Biochemist: The target is adenosylmethionine decarboxylase from the Bacteroidota/Chlorobiota group.

Target sequence: MMNKYSLIFEMCHCKKHNLYDNQLVEKLFTDMLKSSGFTVITTMKHDFEPQGLTFVAILSESHALVHSYPEENRLSIDIYTCSDPDKLENFIELATHEFEPEKYFFKVLDRNRLVDE

Starting nanobody, numbered sequentially along the chain: QVQLVESGGGSVQAGGSLRLSCAASGQTSRVKVYGWFRQAPGKEREGVAALRVLLGLTYYADSVKGRFTVSLDNAKNTVYLQMNSLKPEDTALYYCAAVIRIISSVLPPANYGYWGQGTQVTVSA

The predicted pose of the binder on its target:
């Protein structure tokens, strides 16, 4: 049975980086995905007025997205992957180091176990 | 440096249960994965169960799925292996192991750098 993991990840009150800079958030998110072991195929984005970003990356067997809430210094991240979950752990470590949130929260769902209930 | 001490081994009849404990000490905050391994006489050491500390994900060898459960009590730095519906083929020396780096495969013994001394489990017919 193929792996099917979903990560829901919140970084609150990030102390690093200007989250009003959408291009910076795109670059850092993409770089962290690549450094975590994901292969990025293509991306899409929407810049909100007066601030904020939704950025989506299609990965080789998955997808990832980030919503920025610069006024809260907050990033909301979803990653779905059919790969080994070590990439999710790598991403969480890279992201918390890069943005230095005051608090962060995440859940990882094994979607195979979800259907077996 | 991580030190691991197993306990809870013993003898039990087939169909019985045992709970193994592994007390971790030292630089335990750096541990990424805890694993349980076993080695029967004349056989190679094999992965039984593992737990990724940060994600809380658990892994099991096919031979023990549905019968064994790995868990971690972070407050006590203690890893448990609950073994139910034991069979004679579960007889082995059971080891606790740890690794302080993120690894892709959690059941191969070669990926682990810290090991306990082992605790014997004997299951009689």
């Amino acid at each position: 049975m193929m792996n099917k993991y979903s990560l829901i990840f919140e970084m609150c009150h990030c102390k690093k980086h200007n989250l009003y800079d959408n291009q910076l958030v795109e670059k850092l998110f993409t770089d962290m995905l690549k450094s975590s072991g994901f292969t990025v195929i293509t991306t899409m984005k929407h810049d909100f007025e007066p601030q904020g970003l939704t950025f989506v990356a299609i990965l080789s067997e998955s997808h990832a997205l980030v919503h920025s809430y610069p006024e809260e210094n907050r990033l909301s991240i979803d990653i779905y992957t059919c790969s080994d979950p070590d990439k999710l752990e790598n991403f969480i470590e890279l992201a918390t180091h890069e943005f230095e949130p005051e608090k962060y929260f995440f859940k990882v769902l094994d979607r195979n176990r979800l259907v077996d209930e | 440096q991580v030190q691991l001490v197993e306990s809870g081994g013993g003898s039990v009849q087939a169909g019985g249960s045992l709970r193994l404990s592994c007390a971790a000490s030292g630089q335990t905050s750096r541990v990424k994965v805890y694993g349980w391994f076993r080695q029967a006489p004349g056989k190679e050491r094999e992965g039984v169960a593992a737990l990724r500390v940060l994600l809380g994900l658990t892994y099991y060898a096919d031979s023990v799925k549905g019968r064994f459960t790995v868990s971690l009590d972070n407050a006590k730095n203690t890893v448990y292996l609950q073994m139910n519906s034991l069979k004679p083929e579960d007889t082995a020396l059971y080891y606790c192991a740890a690794v302080i780096r993120i690894i892709s495969s959690v059941l191969p013994p070669a990926n682990y750098g810290y090991w306990g001394q082992g605790t014997q489990v004997t299951v009689s017919a």

Structural biologist: Every structure here, and the effect of every swap, is inferred from computed predictions rather than measured.

Biochemist: What does L55R do to the nanobody?

Structural biologist: Leu55, in CDR2, rests against the target's Pro85 and Glu89. Arginine there is strongly disfavored by the calculation. No reliable binding pose emerges, possibly because a long, charged side chain is hard to accommodate where leucine makes nonpolar contact.

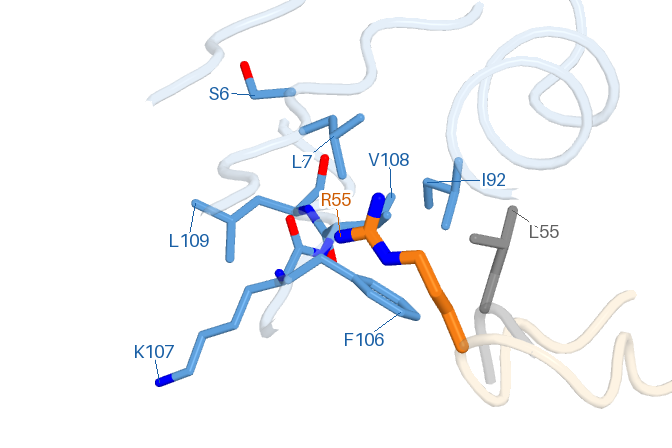
L55R overlaid on the earlier pose, with the old side chain gray, the new one orange, and target residues including Ile92, Phe106 and Val108 blue. Each close-up shows one of several predicted models, with close polar atoms joined by dashes; a bond that most other predictions lack is treated as absent in the text.

Biochemist: What about R52V, in the same loop?

Structural biologist: The binder's Arg52 lies against Pro85 and Asp86 on a target helix. With valine, the nanobody is expected to be a much weaker binder. Its placement becomes uncertain, and I suspect valine lacks both the reach and the positive charge that suit this acidic surface.

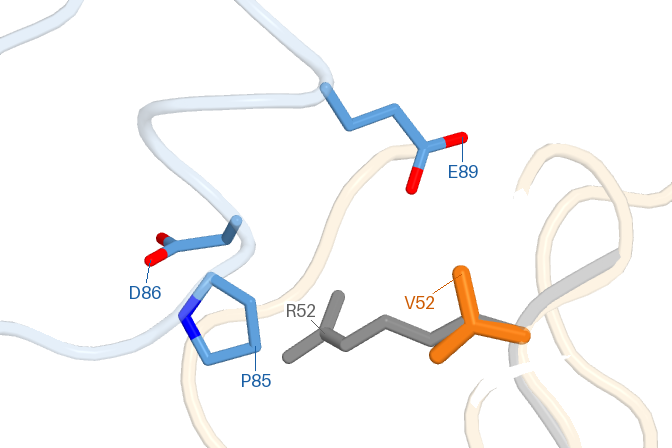
R52V overlaid on the earlier pose, beside target Pro85, Asp86 and Glu89.

Biochemist: How does Y59L fare?

Structural biologist: Tyr59 in CDR2 only grazes the target's Tyr5 and Pro85. The calculation favors leucine, so this variant becomes the current lead. Leu59 makes no consistent contact with the target, so the contacts don't explain the gain. Removing a bulky ring might let neighboring residues settle better.

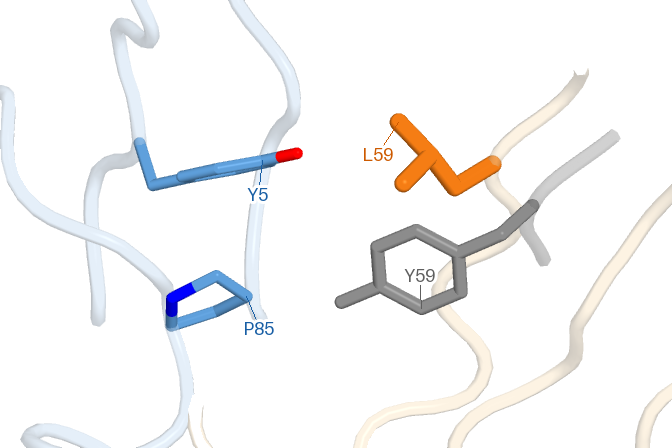
Y59L, shown with target Tyr5 and Pro85.

Biochemist: With Leu59 carried forward, what happens with I102Y?

Structural biologist: Ile102 in CDR3 sits against the target helix at Asp86, Glu89 and Asn90. The tyrosine variant is heavily disfavored. It has no dependable pose to inspect, but the large ring may not fit where isoleucine does.

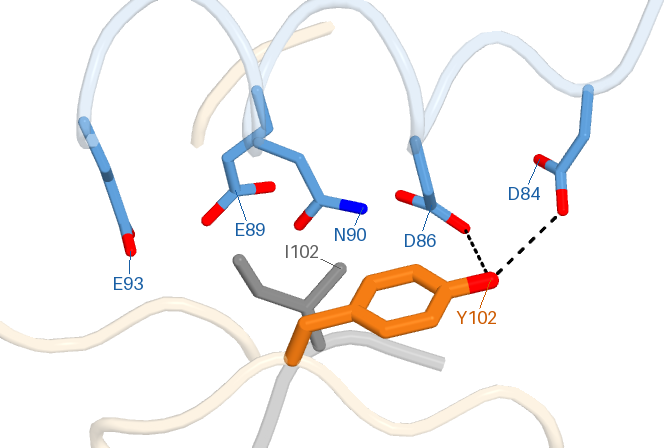
I102Y amid target residues including Asp86, Glu89 and Asn90.

Biochemist: And R52L?

Structural biologist: This again replaces the arginine that meets target Pro85 and Asp86. A far weaker binder is expected, with no clear placement on the target. Leucine is longer than valine, which suggests that a little more hydrophobic bulk cannot stand in for arginine's length and charged tip.

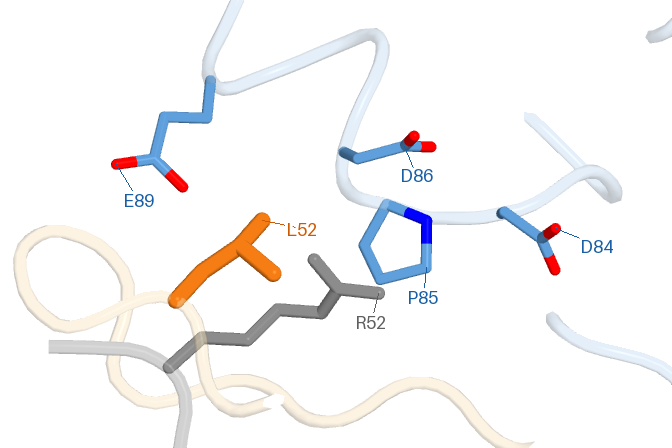
R52L near target Asp84, Pro85, Asp86 and Glu89.

Biochemist: What does S104Y change?

Structural biologist: Ser104 in CDR3 hydrogen-bonds to target Asp86 in the starting design, and to Asp84, in a target loop, in the current lead. The calculation strongly disfavors tyrosine. The complex is too uncertain to read contacts from, though the ring would plausibly crowd the site and carry the hydroxyl past its partner.

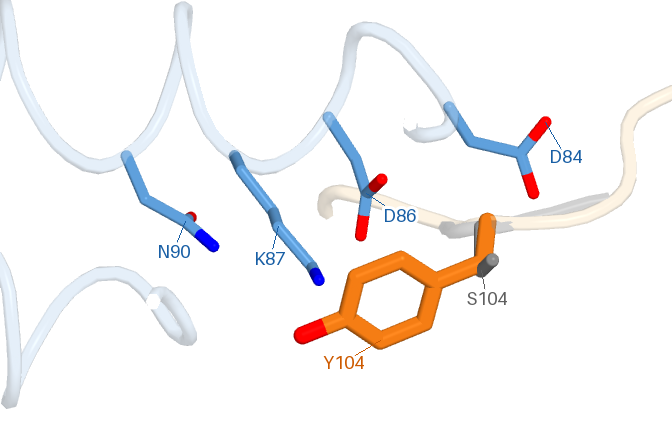
S104Y overlaid on the earlier pose, with target Asp84, Asp86, Lys87 and Asn90.

Biochemist: How about S104T at that position?

Structural biologist: It replaces the same serine, the partner of target Asp84, while keeping a hydroxyl and adding a methyl group. This variant is also expected to bind much more weakly. No trustworthy pose appears, so there are no contacts to explain such a large effect from a small change.

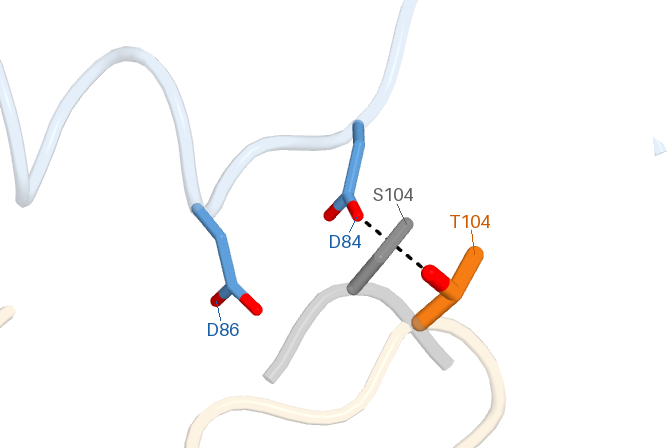
S104T alongside target Asp84 and Asp86.

Biochemist: One residue along, what about S105K?

Structural biologist: Ser105 in CDR3 has no regular partner on the target. With lysine, the nanobody is expected to be a stronger binder, and S105K joins Y59L in the current lead. Lys105 lies against target Asp84 and forms a salt bridge with it. Its length and charge probably let it engage a carboxylate that serine leaves alone.

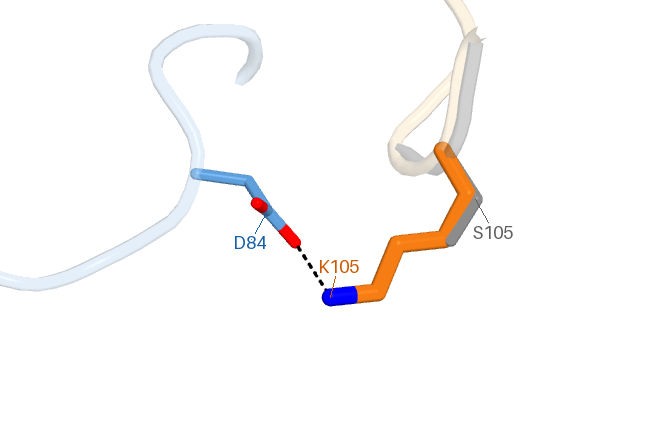
S105K, shown with target Asp84.

Biochemist: What if that lysine then changes, in K105Y?

Structural biologist: That exchanges the side chain paired with target Asp84 for an uncharged ring. The swap is disfavored, so lysine stays. Tyr105 only brushes Asp84, and the binder's Ser104 moves its hydrogen bond from Asp84 to Asp86. Losing the salt bridge is the likely cost, which argues that charge matters here more than size.

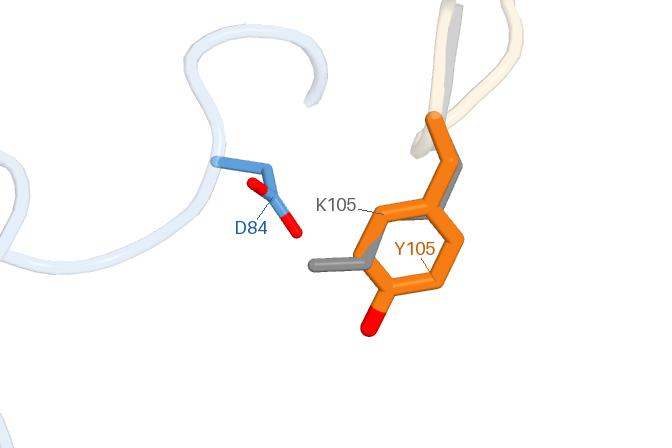
K105Y, shown with target Asp84.

Biochemist: Back in CDR2, how does L57F do?

Structural biologist: Leu57 nestles against the target's Pro85 and two strand residues, Tyr5 and Val108. Phenylalanine is sharply disfavored by the calculation. The binding arrangement is left unresolved. Both side chains are hydrophobic, so my inference is that the larger, flat ring has an unsuitable shape for this patch.

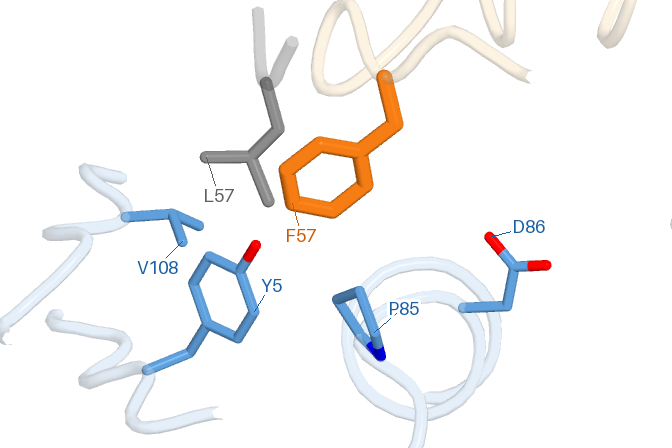
L57F among target Tyr5, Pro85, Asp86 and Val108.

Biochemist: What does S104T do now that the binder carries Lys105?

Structural biologist: Ser104 still hydrogen-bonds to target Asp84 in the current lead. This time the calculation is essentially indifferent, and serine is retained. Thr104 touches Asp84 and Asp86 and hydrogen-bonds to the latter, while the binder's Thr58 loses its backbone hydrogen bond to target Arg113. Perhaps Lys105 anchors the loop enough to tolerate threonine. A swap's effect can depend on the sequence around it.

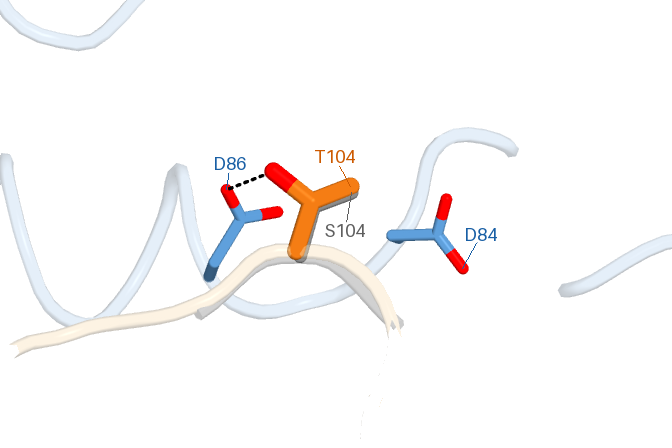
S104T near target Asp84 and Asp86.

Biochemist: And T58Q?

Structural biologist: Thr58 in CDR2 hydrogen-bonds to target Arg113, with the backbone taking part. Predicted binding is about the same with glutamine, and the current lead stands. Gln58 makes only glancing contact with Arg113, which suggests that this hydrogen bonding contributes little overall.

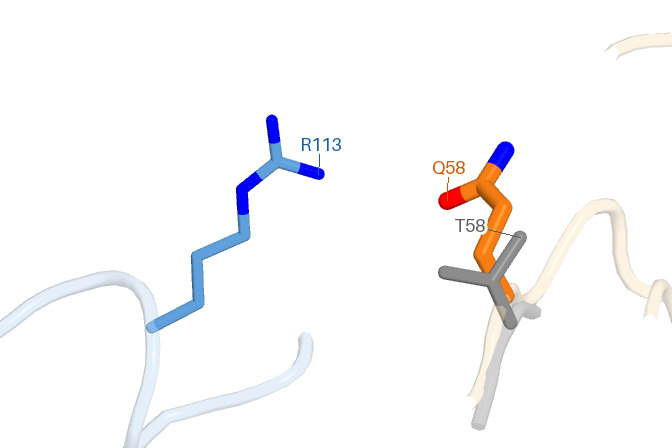
T58Q, shown with target Arg113.

Biochemist: What comes of L54M?

Structural biologist: In the current lead, Leu54 of CDR2 contacts target Glu89 and Phe106. Methionine is favored by the calculation and is carried forward with Leu59 and Lys105. Met54 keeps those contacts and also reaches target Ile92 and Glu93, while the binder's Leu55 gains contact with Phe106. The longer, flexible side chain probably fills the space between helix and strand more fully.

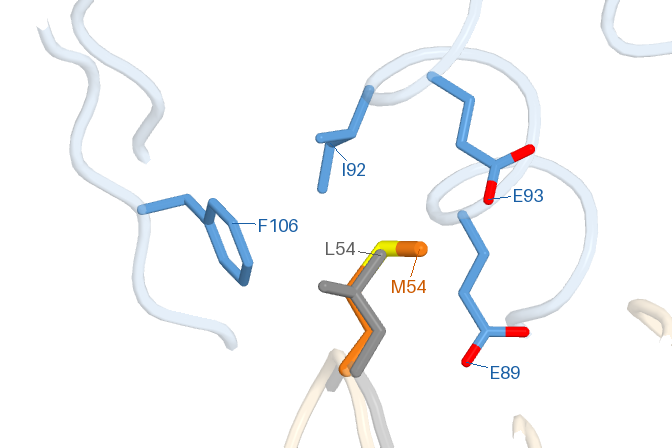
L54M among target Glu89, Ile92, Glu93 and Phe106.

Biochemist: How does R52D compare with that design?

Structural biologist: By now Arg52 lies along target Pro85, Asp86 and Glu89, forming a salt bridge with Glu89. Aspartate is expected to give a much weaker binder. No convincing pose is found, and repulsion from the target's carboxylates is plausible. Valine, leucine and aspartate all give up reach and positive charge, which may be their shared problem.

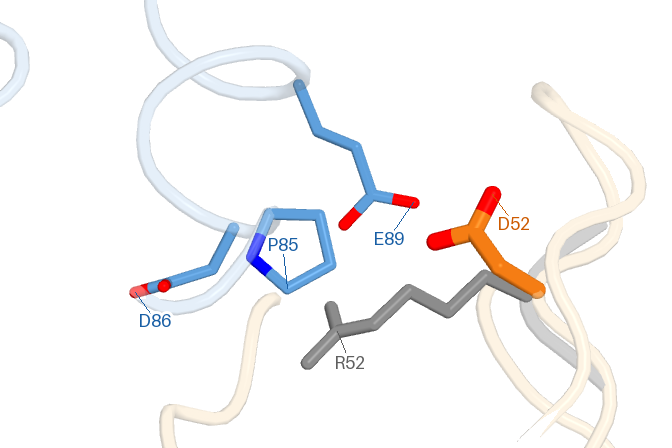
R52D overlaid on the earlier pose, beside target Pro85, Asp86 and Glu89.

Biochemist: What about L57P?

Structural biologist: Leu57 still sits against target Tyr5, Pro85 and Val108. The calculation disfavors proline by a wide margin and cannot place the nanobody with confidence. Proline reaches less far and restricts the backbone, so it could distort CDR2. Together with phenylalanine, it suggests a site closely matched to leucine.

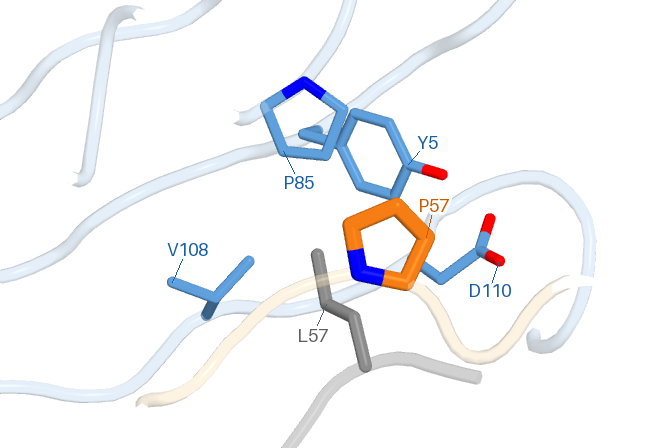
L57P overlaid on the earlier pose, with target Tyr5, Pro85, Val108 and Asp110.

Biochemist: What is the effect of I102V?

Structural biologist: Ile102 now spans target Asp86, Glu89, Asn90 and Glu93. A weaker binder is expected with valine, so isoleucine remains. Val102 keeps only Asp86 and Glu89. Elsewhere in the binder, Arg52 loses its salt bridge to Glu89, and Leu55 its contact with Phe106. Valine seems too small to cover this stretch of helix, whereas tyrosine may be too large.

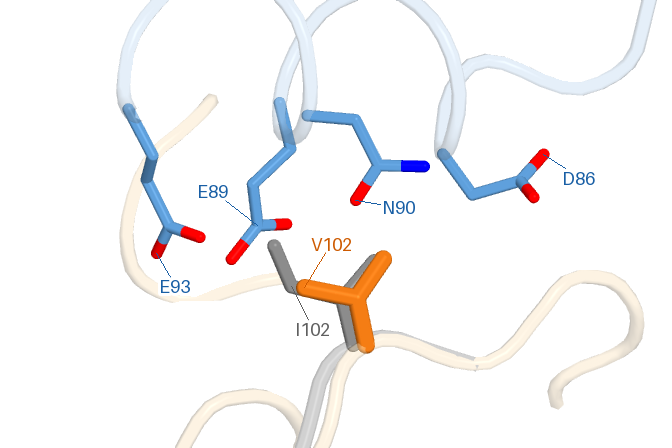
I102V beside target Asp86, Glu89, Asn90 and Glu93.

Biochemist: And T58Q with Met54 in place?

Structural biologist: Thr58 has the same hydrogen bonding to target Arg113 as before. Again the swap is neither clearly favored nor disfavored, so threonine stays. Gln58 does hydrogen-bond to Arg113 here, though the backbone bond is gone. The details of this contact appear to matter little.

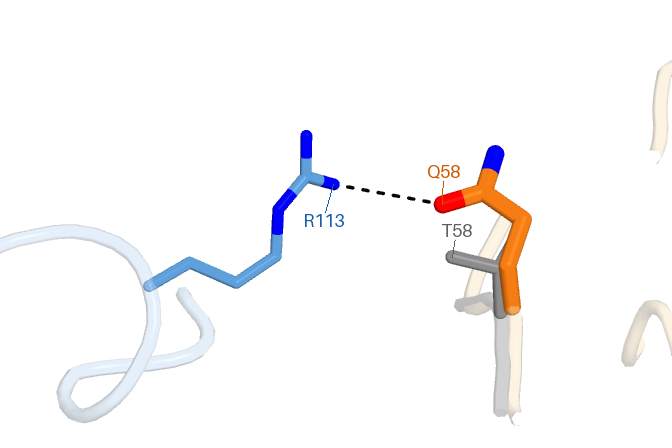
T58Q near target Arg113.

Biochemist: Which design comes out best overall?

Structural biologist: The one combining L54M, Y59L and S105K, which is expected to be a much stronger binder than the starting nanobody and has a confidently predicted interface.

Its sequence is: QVQLVESGGGSVQAGGSLRLSCAASGQTSRVKVYGWFRQAPGKEREGVAALRVMLGLTLYADSVKGRFTVSLDNAKNTVYLQMNSLKPEDTALYYCAAVIRIISKVLPPANYGYWGQGTQVTVSA

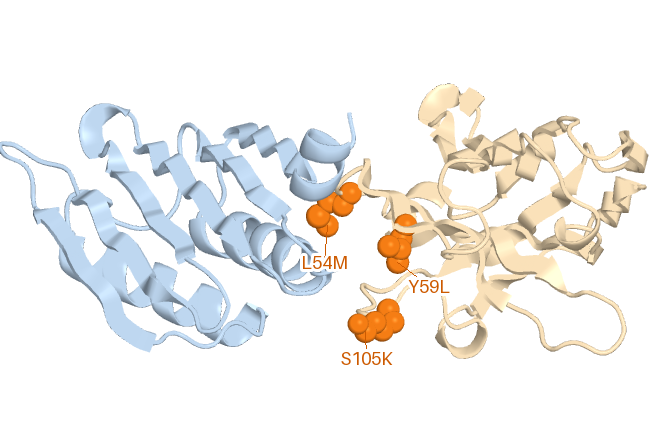
The whole final complex, with the target pale blue, the binder pale orange, and the side chains from L54M, Y59L and S105K as orange spheres.

Biochemist: So what does this target want from a binder?

Structural biologist: The predictions favor positive charges facing its acidic residues: the binder's Lys105 with target Asp84, Arg52 with Glu89, and Lys32 of CDR1 with Glu93, though no variant tests Lys32.

They also favor nonpolar side chains of well-matched size. In CDR2, Met54, Leu55 and Leu57 cover the target surface around Tyr5, Pro85, Ile92, Phe106 and Val108, while Ile102 of CDR3 lies along the helix. A small hydroxyl-bearing residue suits binder position 104, with serine the safer choice. Position 58 accepts threonine or glutamine, and leucine is preferred to tyrosine at 59 without a lasting contact.

In the binder, the predictions argue against giving up the long, positive side chains at 52 and 105, putting arginine at 55 or proline at 57, shortening Ile102, or placing aromatic rings at 57, 102 or 104.